# Reading a Nanobody Interface on a HicB-like Antitoxin

The surface this binder covers mixes two kinds of ground. One side is a helix with oily residues as well as charged ones; the other is made of strands and loops where many side chains are small. The target is a HicB-like antitoxin domain-containing protein from bacteria, the antitoxin half of a toxin-antitoxin system. The binder is a nanobody, a single antibody domain that reaches its target mainly through three loops, CDR1, CDR2 and CDR3.

Nothing here was measured in a laboratory: the structures and the effects of every mutation are computed by a structure prediction model.

Target sequence: MRYTIIIEHGPENFSAYAPDFPGCVAAANTERETLALMKEALEMHIEDMRERGEPIPQPSEIREVEVAA

Starting nanobody sequence: EVQLVESGGGLVQAGESLRLSCAASGSISSAYSAGWYRQPPGKQREGVAAIAPNDNTYYAESVKGRFAISKANAKNTVYLQMNSLRPEDTAVYYCKVLYPSGMYWGQGTQVTVSS

Folding the sequences together gives this model.
């Protein structure tokens, strides 16, 4: 399955969260490292959810809209 | 193996505040993330708040503006300040910390908010 990751750029590093899994976050010095940590974090969290018998959320869809700025 | 111990739960009235603490046996500064989840009666466990190593914070929409997560690396402790509590905040609250070595959960602490 493919889940959306939101990347935030800080002054010194990157952080990320997953909208479909509130509470799953990671941070690292590069975007690439941050995404790798998020993948590991989500895989561990999803495995824990399965062991508890919790339903795995379906991936959210991303849409973009143009707005006047 | 890392152990997490929550404290600070209890019975309060709506509108009051509580502060939860999660003491870790390992270094919080080496964690990939730390956070709080809750399991309301008869419901699935849900994410409440999380803090990244860069101190960015993330919140469930239902608690934004009322709850604040923080950590004290020197004390290996993660906090959840819960203000303006509502009966729907009633749940067992769990601490979760993700380390390079694995993901760990605390035993949970009961928070009950009466009207």
């Amino acid at each position: 399955m493919r889940y959306t990751i939101i990347i935030e750029h800080g002054p010194e590093n990157f952080s990320a969260y997953a909208p479909d899994f509130p509470g799953c976050v990671a941070a690292a010095n590069t975007e690439r490292e941050t995404l790798a940590l998020m993948k590991e974090a989500l895989e561990m969290h999803i495995e824990d959810m399965r062991e508890r018998g919790e339903p795995i959320p379906q991936p959210s869809e991303i849409r973009e809209v143009e707005v006047a700025a | 193996e890392v152990q997490l111990v929550e404290s600070g739960g209890g019975l309060v009235q709506a509108g009051e505040s509580l502060r939860l603490s999660c003491a870790a046996s390992g270094s919080i500064s080496s964690a990939y993330s730390a956070g709080w989840y809750r399991q309301p009666p008869g419901k699935q466990r849900e994410g409440v708040a999380a803090i990244a190593p860069n101190d960015n914070t993330y919140y469930a929409e239902s608690v934004k503006g009322r709850f604040a997560i923080s950590k004290a690396n020197a004390k290996n402790t993660v906090y959840l300040q819960m203000n303006s509590l509502r009966p729907e905040d009633t749940a067992v609250y769990y601490c979760k910390v993700l380390y390079p070595s694995g993901m760990y959960w605390g035993q949970g602490t009961q928070v009950t908010v009466s009207s």

Residues are numbered sequentially along each chain as shown, not by an antibody numbering scheme.

In the starting model, CDR3 faces the target's helix: the binder's L98 touches the target's A41 and M44, and M103 lies against M44, H45 and D48. CDR1 contributes Y32, resting on the target's L37, and S33, which hydrogen-bonds to the backbone of V25. CDR2 covers the strands and loops. There A50 sits against the target's G23 and V25, N54 bonds to N13, N56 bonds to S15, and Y58 bonds to E8 and S15 while covering Y17 and V25.

Each design below mutates the best one so far, called the template. Try to guess each result before reading on.

## CDR3 and the target's helix

What happens when a CDR3 leucine becomes the slightly smaller valine, L98->V? The mutation is expected to help, and V98 enters the template. Yet the contacts do not show why: L98 touches the target's A41 and M44, while V98 only grazes M44. A shorter contact list is not always a poorer design.

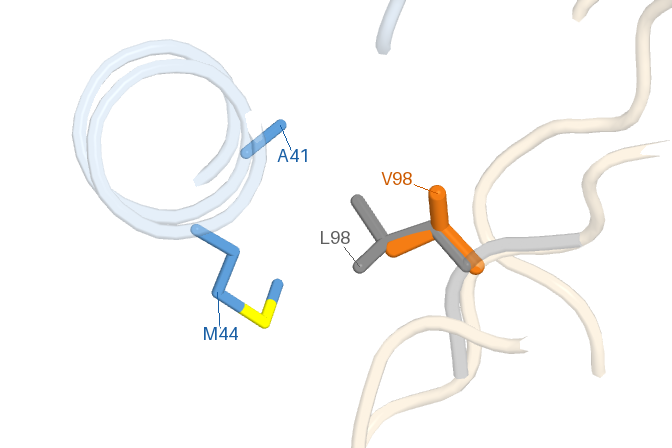
Close-up of L98->V, with the old side chain in gray, the new one in orange and the target's A41 and M44 in blue. In every panel, a dashed line is a polar contact in that particular model; the text follows the consensus of the predictions, so the two can differ.

Next, could a larger CDR1 side chain pair with a reshaped CDR3 one, in S33->Y/M103->I? This design is far inferior by the score, and the template stands. S33 had its bond to the backbone of the target's V25, and M103 had its contacts with M44, H45 and D48; the model now finds no placement it trusts. Tyrosine is much bulkier than serine, which may be part of the trouble, but the two mutations came together and neither can be blamed alone.

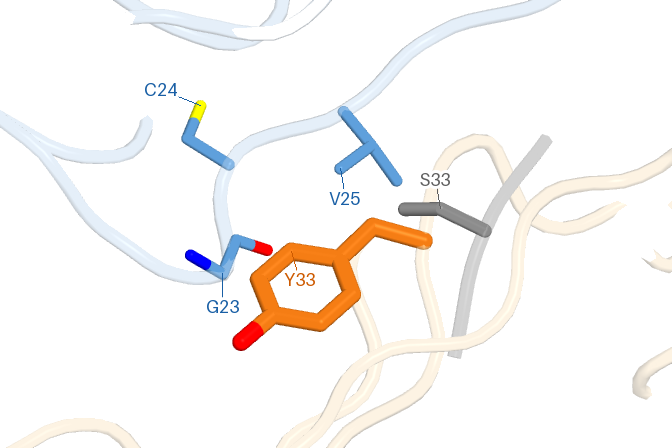
Close-up of S33->Y near the target's G23, C24 and V25.

## CDR2 over the strands

Can a smaller aromatic ring do tyrosine's job in CDR2, as in Y58->H? The score barely moves, so the template keeps Y58. The histidine still bonds to the target's E8 and still covers Y17 and V25, but the bond to S15 is gone. Binder residue A52 picks up contact with V25. Perhaps the result is level because much of the old contact survives.

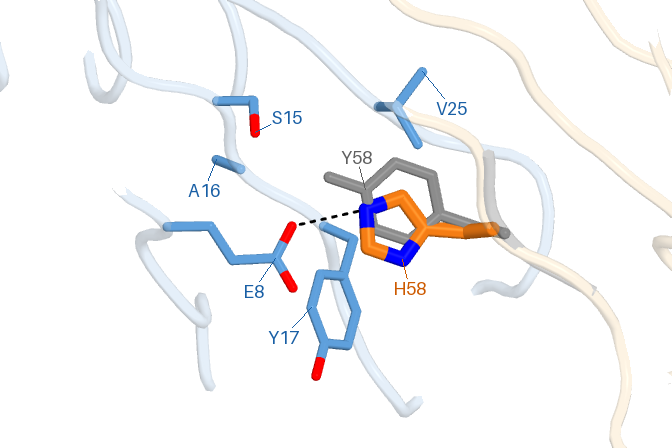
Close-up of Y58->H with the target's E8, S15, A16, Y17 and V25.

How much can one methyl group matter? A52->G, also in CDR2, removes one, and the mutation is expected to hurt; A52 stays. In the template A52 makes only light contact with the target's V25, A26 and A27, and with glycine the modelled pose is no longer reliable. Glycine also makes a backbone more flexible, which may unsettle the loop.

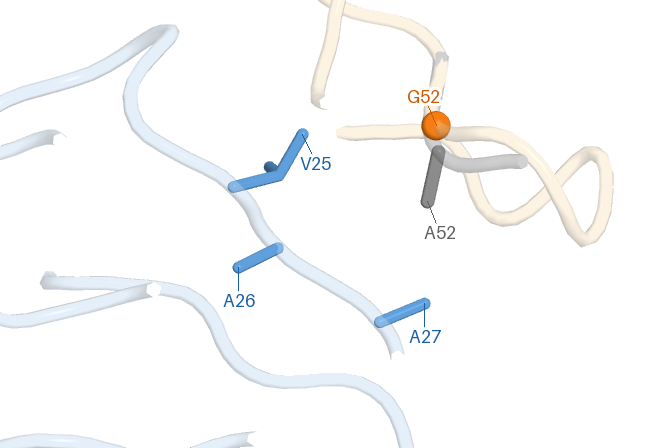
Close-up of A52->G beside the target's V25, A26 and A27.

What if CDR1 gains a long positive side chain while CDR2 gives up its aromatic ring, in S33->R/Y58->T? The modelled interaction gets much weaker, and neither mutation is kept. S33's bond to the backbone of V25 and Y58's contacts with the target's E8, S15, Y17 and V25 are both put at stake, and no dependable pose emerges. Arginine is large and charged, and threonine lacks a ring, so either could plausibly do harm. This design cannot separate them.

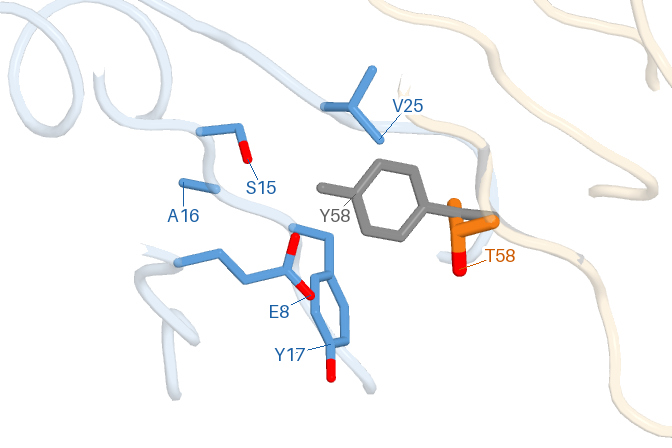
Close-up of Y58->T, laid onto the earlier design's pose, with the target's E8, S15, A16, Y17 and V25.

## CDR1 between helix and strand

Would CDR1 do better with a greasy, branched side chain than with an aromatic one, as in Y32->I? This design is superior by the score, and I32 joins the template. Y32 touched only the target's L37; I32 touches both L37 and A26, and V98 now meets A41 as well. A compact, fully nonpolar side chain probably suits these two oily neighbours.

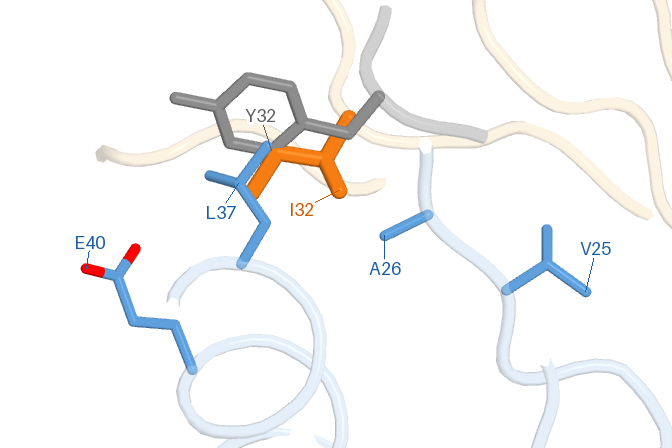
Close-up of Y32->I with the target's V25, A26, L37 and E40.

## CDR2 and CDR3 together

Can both loops change at once, in N54->T/M103->Y? The pair is expected to hurt badly, so the template holds. N54 had been bonding to the target's N13 and touching A27, while M103 covered M44, H45 and D48. With both replaced, the model commits to no pose. Threonine is shorter than asparagine and lacks its amide, and tyrosine is stiffer than methionine, but which change does the damage stays unknown.

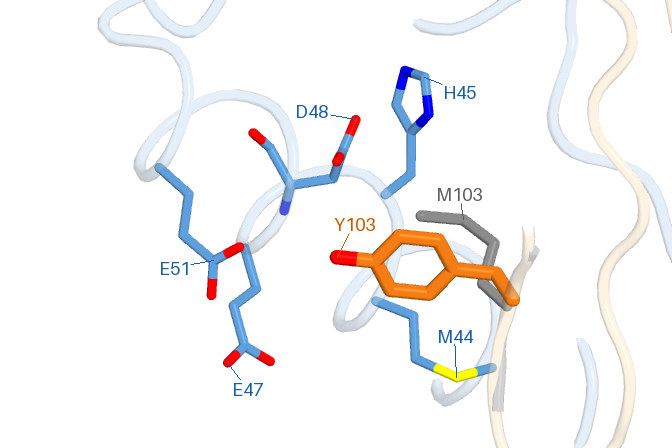
Close-up of M103->Y with the target's M44, H45, E47, D48 and E51.

If histidine changed little at position 58, what does the largest aromatic do there, in Y58->W? The modelled interaction gets stronger, and W58 is carried forward. The tyrosine's hydrogen bonds to the target's E8 and S15 disappear, but the tryptophan covers P22 and G23 in addition to Y17 and V25. Nearby, N54 gains a bond to S15, and N56 gains contact with S15. Broad aromatic surface seems to repay the lost bonds.

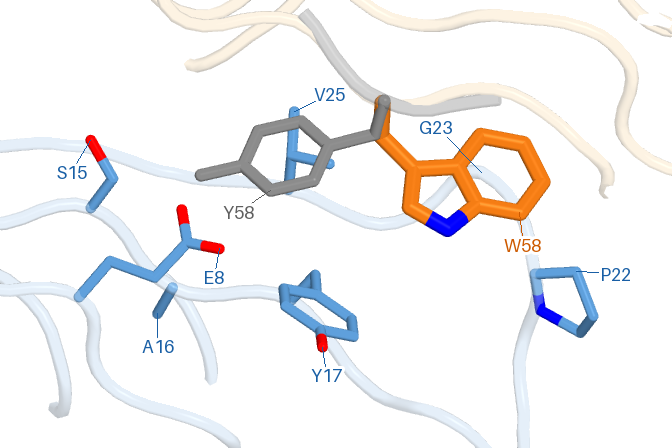
Close-up of Y58->W with the target's E8, S15, A16, Y17, P22, G23 and V25.

Does a little more grease help where CDR2 meets G23 and V25, in A50->V? It is far inferior by the score, and A50 remains. The valine touches the same two target residues as the alanine did, so the direct contacts look unchanged. The losses are elsewhere: S33's bond to the backbone of V25 and N56's bond to E8. The extra bulk may push the neighbouring residues out of position.

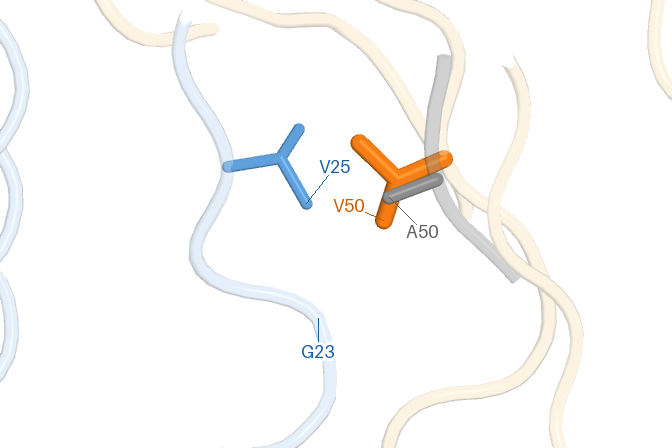
Close-up of A50->V against the target's G23 and V25.

## The edge of CDR3, and position 50 again

What does swapping an aromatic for an aliphatic do in CDR3, in Y99->L? Hardly anything: the score is about level, and the template is unchanged. Both side chains only skim the target's M44, so this position probably has little say. The binder's I32 does lose its contact with A26, without a visible cost.

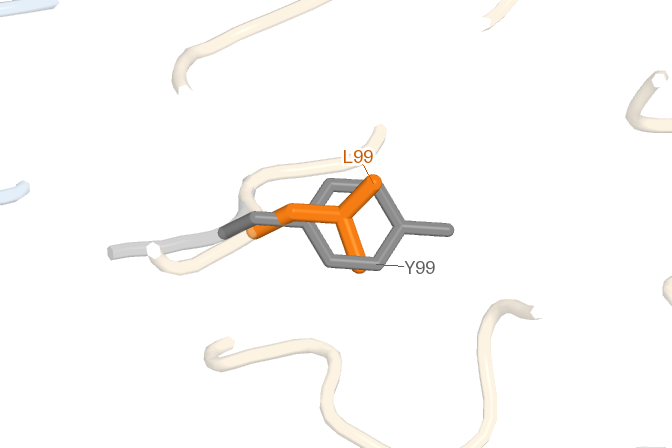
Close-up of Y99->L, where no target residue is close enough to be drawn.

If valine fails at position 50, might a polar ring fare better, in A50->H? This mutation too is expected to hurt severely, and alanine stays. A50 rests on the target's G23 and V25, and with histidine the model has no confidence in the pose. Valine and histidine differ in polarity but are both larger than alanine, so size is the likelier common problem.

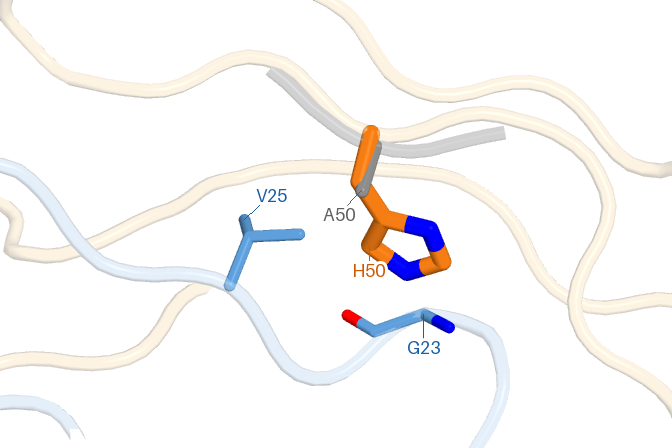
Close-up of A50->H near the target's G23 and V25.

Can a CDR3 lysine be traded for a long side chain without charge, in K96->M? The modelled interaction gets far weaker, and K96 is retained. The lysine hydrogen-bonds to the target's H45. A methionine side chain cannot replace that bond, which may be why the predicted pose loses its footing.

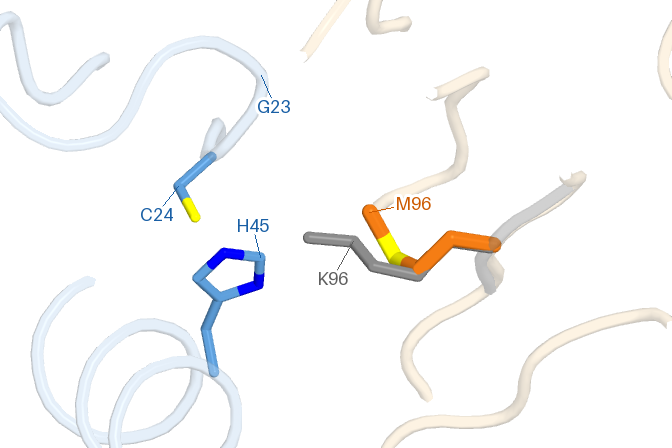
Close-up of K96->M, laid onto the earlier design's pose, with the target's G23, C24 and H45.

## CDR1 and its neighbours

Now that isoleucine sits at position 32, would a phenylalanine be better still, in I32->F? It is inferior by the score, so I32 stays. The ring keeps the target's L37 and reaches E40, but gives up A26, and N54 loses its bond to S15. As with the original tyrosine, an aromatic here misses A26, and a charged glutamate is a poor partner for a greasy ring.

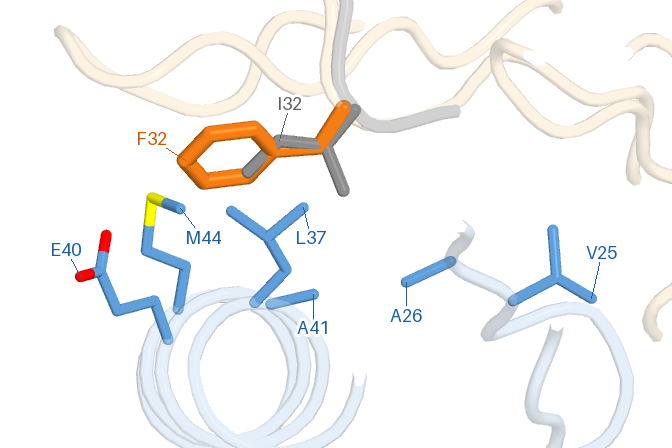
Close-up of I32->F with the target's V25, A26, L37, E40, A41 and M44.

What follows from a shorter polar residue in CDR2 and one added methyl in CDR3, in N56->S/G102->A? Together they are expected to help, and both enter the template. S56 keeps the bond to the target's S15 but not the one to E8, and N54's bond to S15 goes too. In exchange, S101 bonds to the target's E40 through both its backbone and its side chain. These new bonds to an acidic residue may account for the gain, but the credit cannot be divided between the two mutations.

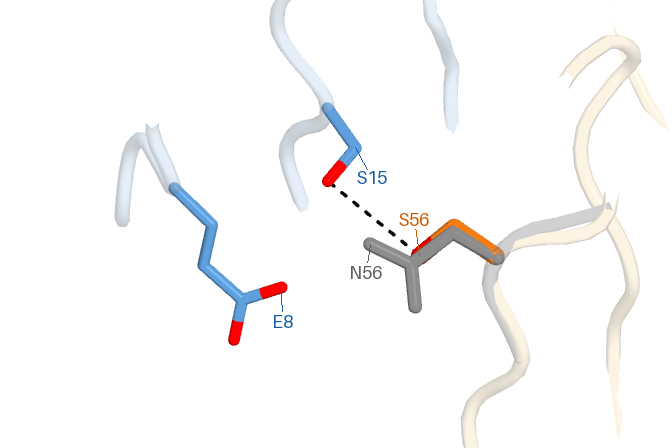
Close-up of N56->S with the target's E8 and S15.

Could an aromatic ring in CDR1 work if position 102 returns to glycine, in S33->F/A102->G? This design is inferior by the score, and the template keeps S33 and A102. F33 touches more of the target than the serine did, adding G23 and C24 to V25, and I32 gains A41. But F33 has no side-chain hydrogen bond to offer the backbone of V25, and the bonds from S101 to E40 and from S56 to S15 vanish. Lost polar contacts probably outweigh added grease, though either mutation could be responsible.

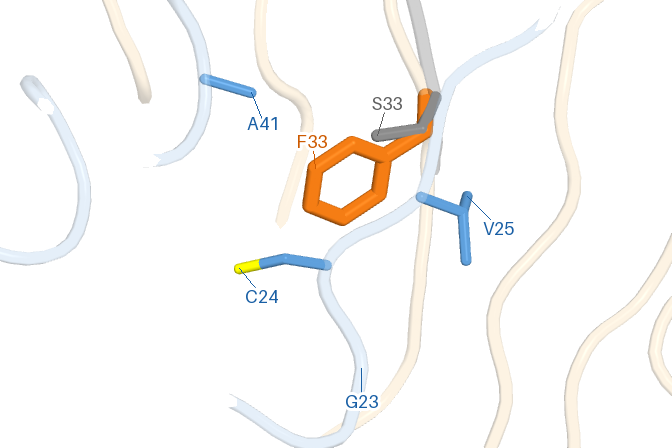
Close-up of S33->F with the target's G23, C24, V25 and A41.

## The far side of CDR2, and position 32 again

What if a rigid proline in CDR2 becomes a small polar serine, in P53->S? The mutation is expected to help, and S53 joins the template. The contacts offer no explanation: both residues only brush the target's A27, and S56 even loses its bond to S15.

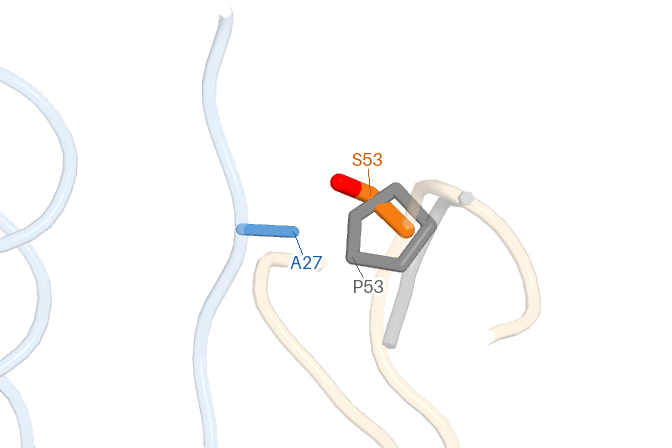
Close-up of P53->S beside the target's A27.

Does position 32 need isoleucine exactly, or will a slightly smaller branched side chain do, in I32->V? The two are practically tied, and the template keeps I32. Valine touches the same target residues, A26 and L37, which fits the even result.

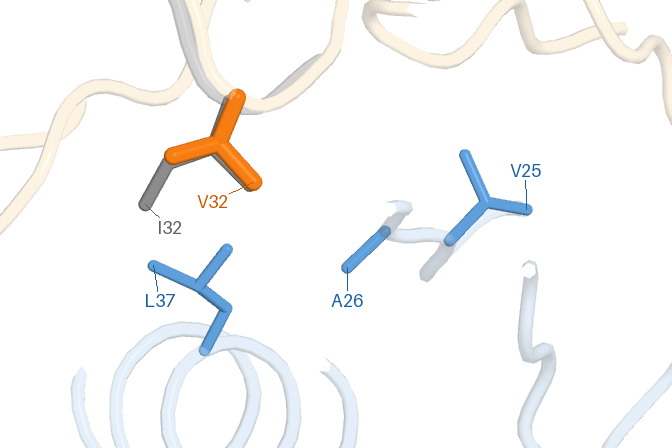
Close-up of I32->V with the target's V25, A26 and L37.

## The finished interface

The best design is therefore the template carrying Y32->I, P53->S, N56->S, Y58->W, L98->V and G102->A. It is far superior to the starting nanobody by the score, and its modelled pose is confident. Whether it binds in reality is unknown.

Final nanobody sequence: EVQLVESGGGLVQAGESLRLSCAASGSISSAISAGWYRQPPGKQREGVAAIASNDSTWYAESVKGRFAISKANAKNTVYLQMNSLRPEDTAVYYCKVVYPSAMYWGQGTQVTVSS

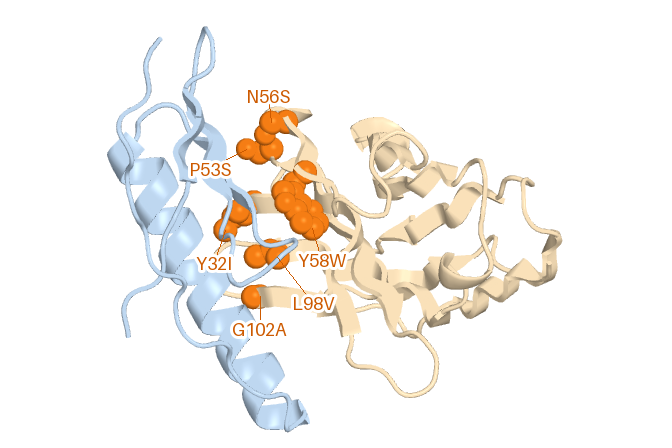
The whole final complex, with the target in pale blue, the binder in pale orange and the side chains that differ from the start as orange spheres.

## What this target wants from a binder

The predictions favor a binder that fits closely against the strands and reaches the helix with both greasy and polar side chains.

At position 32, they favor a branched aliphatic residue. Isoleucine and valine both touch the target's A26 and L37, while tyrosine and phenylalanine miss A26 and score lower. At position 58, a wide aromatic is favored: tryptophan beats tyrosine, and histidine roughly matches tyrosine.

Position 50 calls for something small. Alanine outscores both valine and histidine by a wide margin, even though valine keeps the same direct contacts. Alanine is also preferred to glycine at position 52. Serine looks like the safe choice at position 33, where it bonds to the backbone of the target's V25, but tyrosine, arginine and phenylalanine were each tried only alongside a second mutation.

Facing the helix, K96 appears worth keeping for its bond to the target's H45. M103 covers M44, H45 and D48, and both designs that replaced it fell sharply, though each also changed another residue. The target's acidic E40 and D48 offer places for hydrogen bonds, which S101 and W105 use in the final model. Position 99 seems tolerant.

What should be avoided is bulk at position 50, an aromatic at position 32 and the loss of K96. Counting contacts is also a poor guide: L98->V and P53->S both improve the score without gaining any direct contact with the target.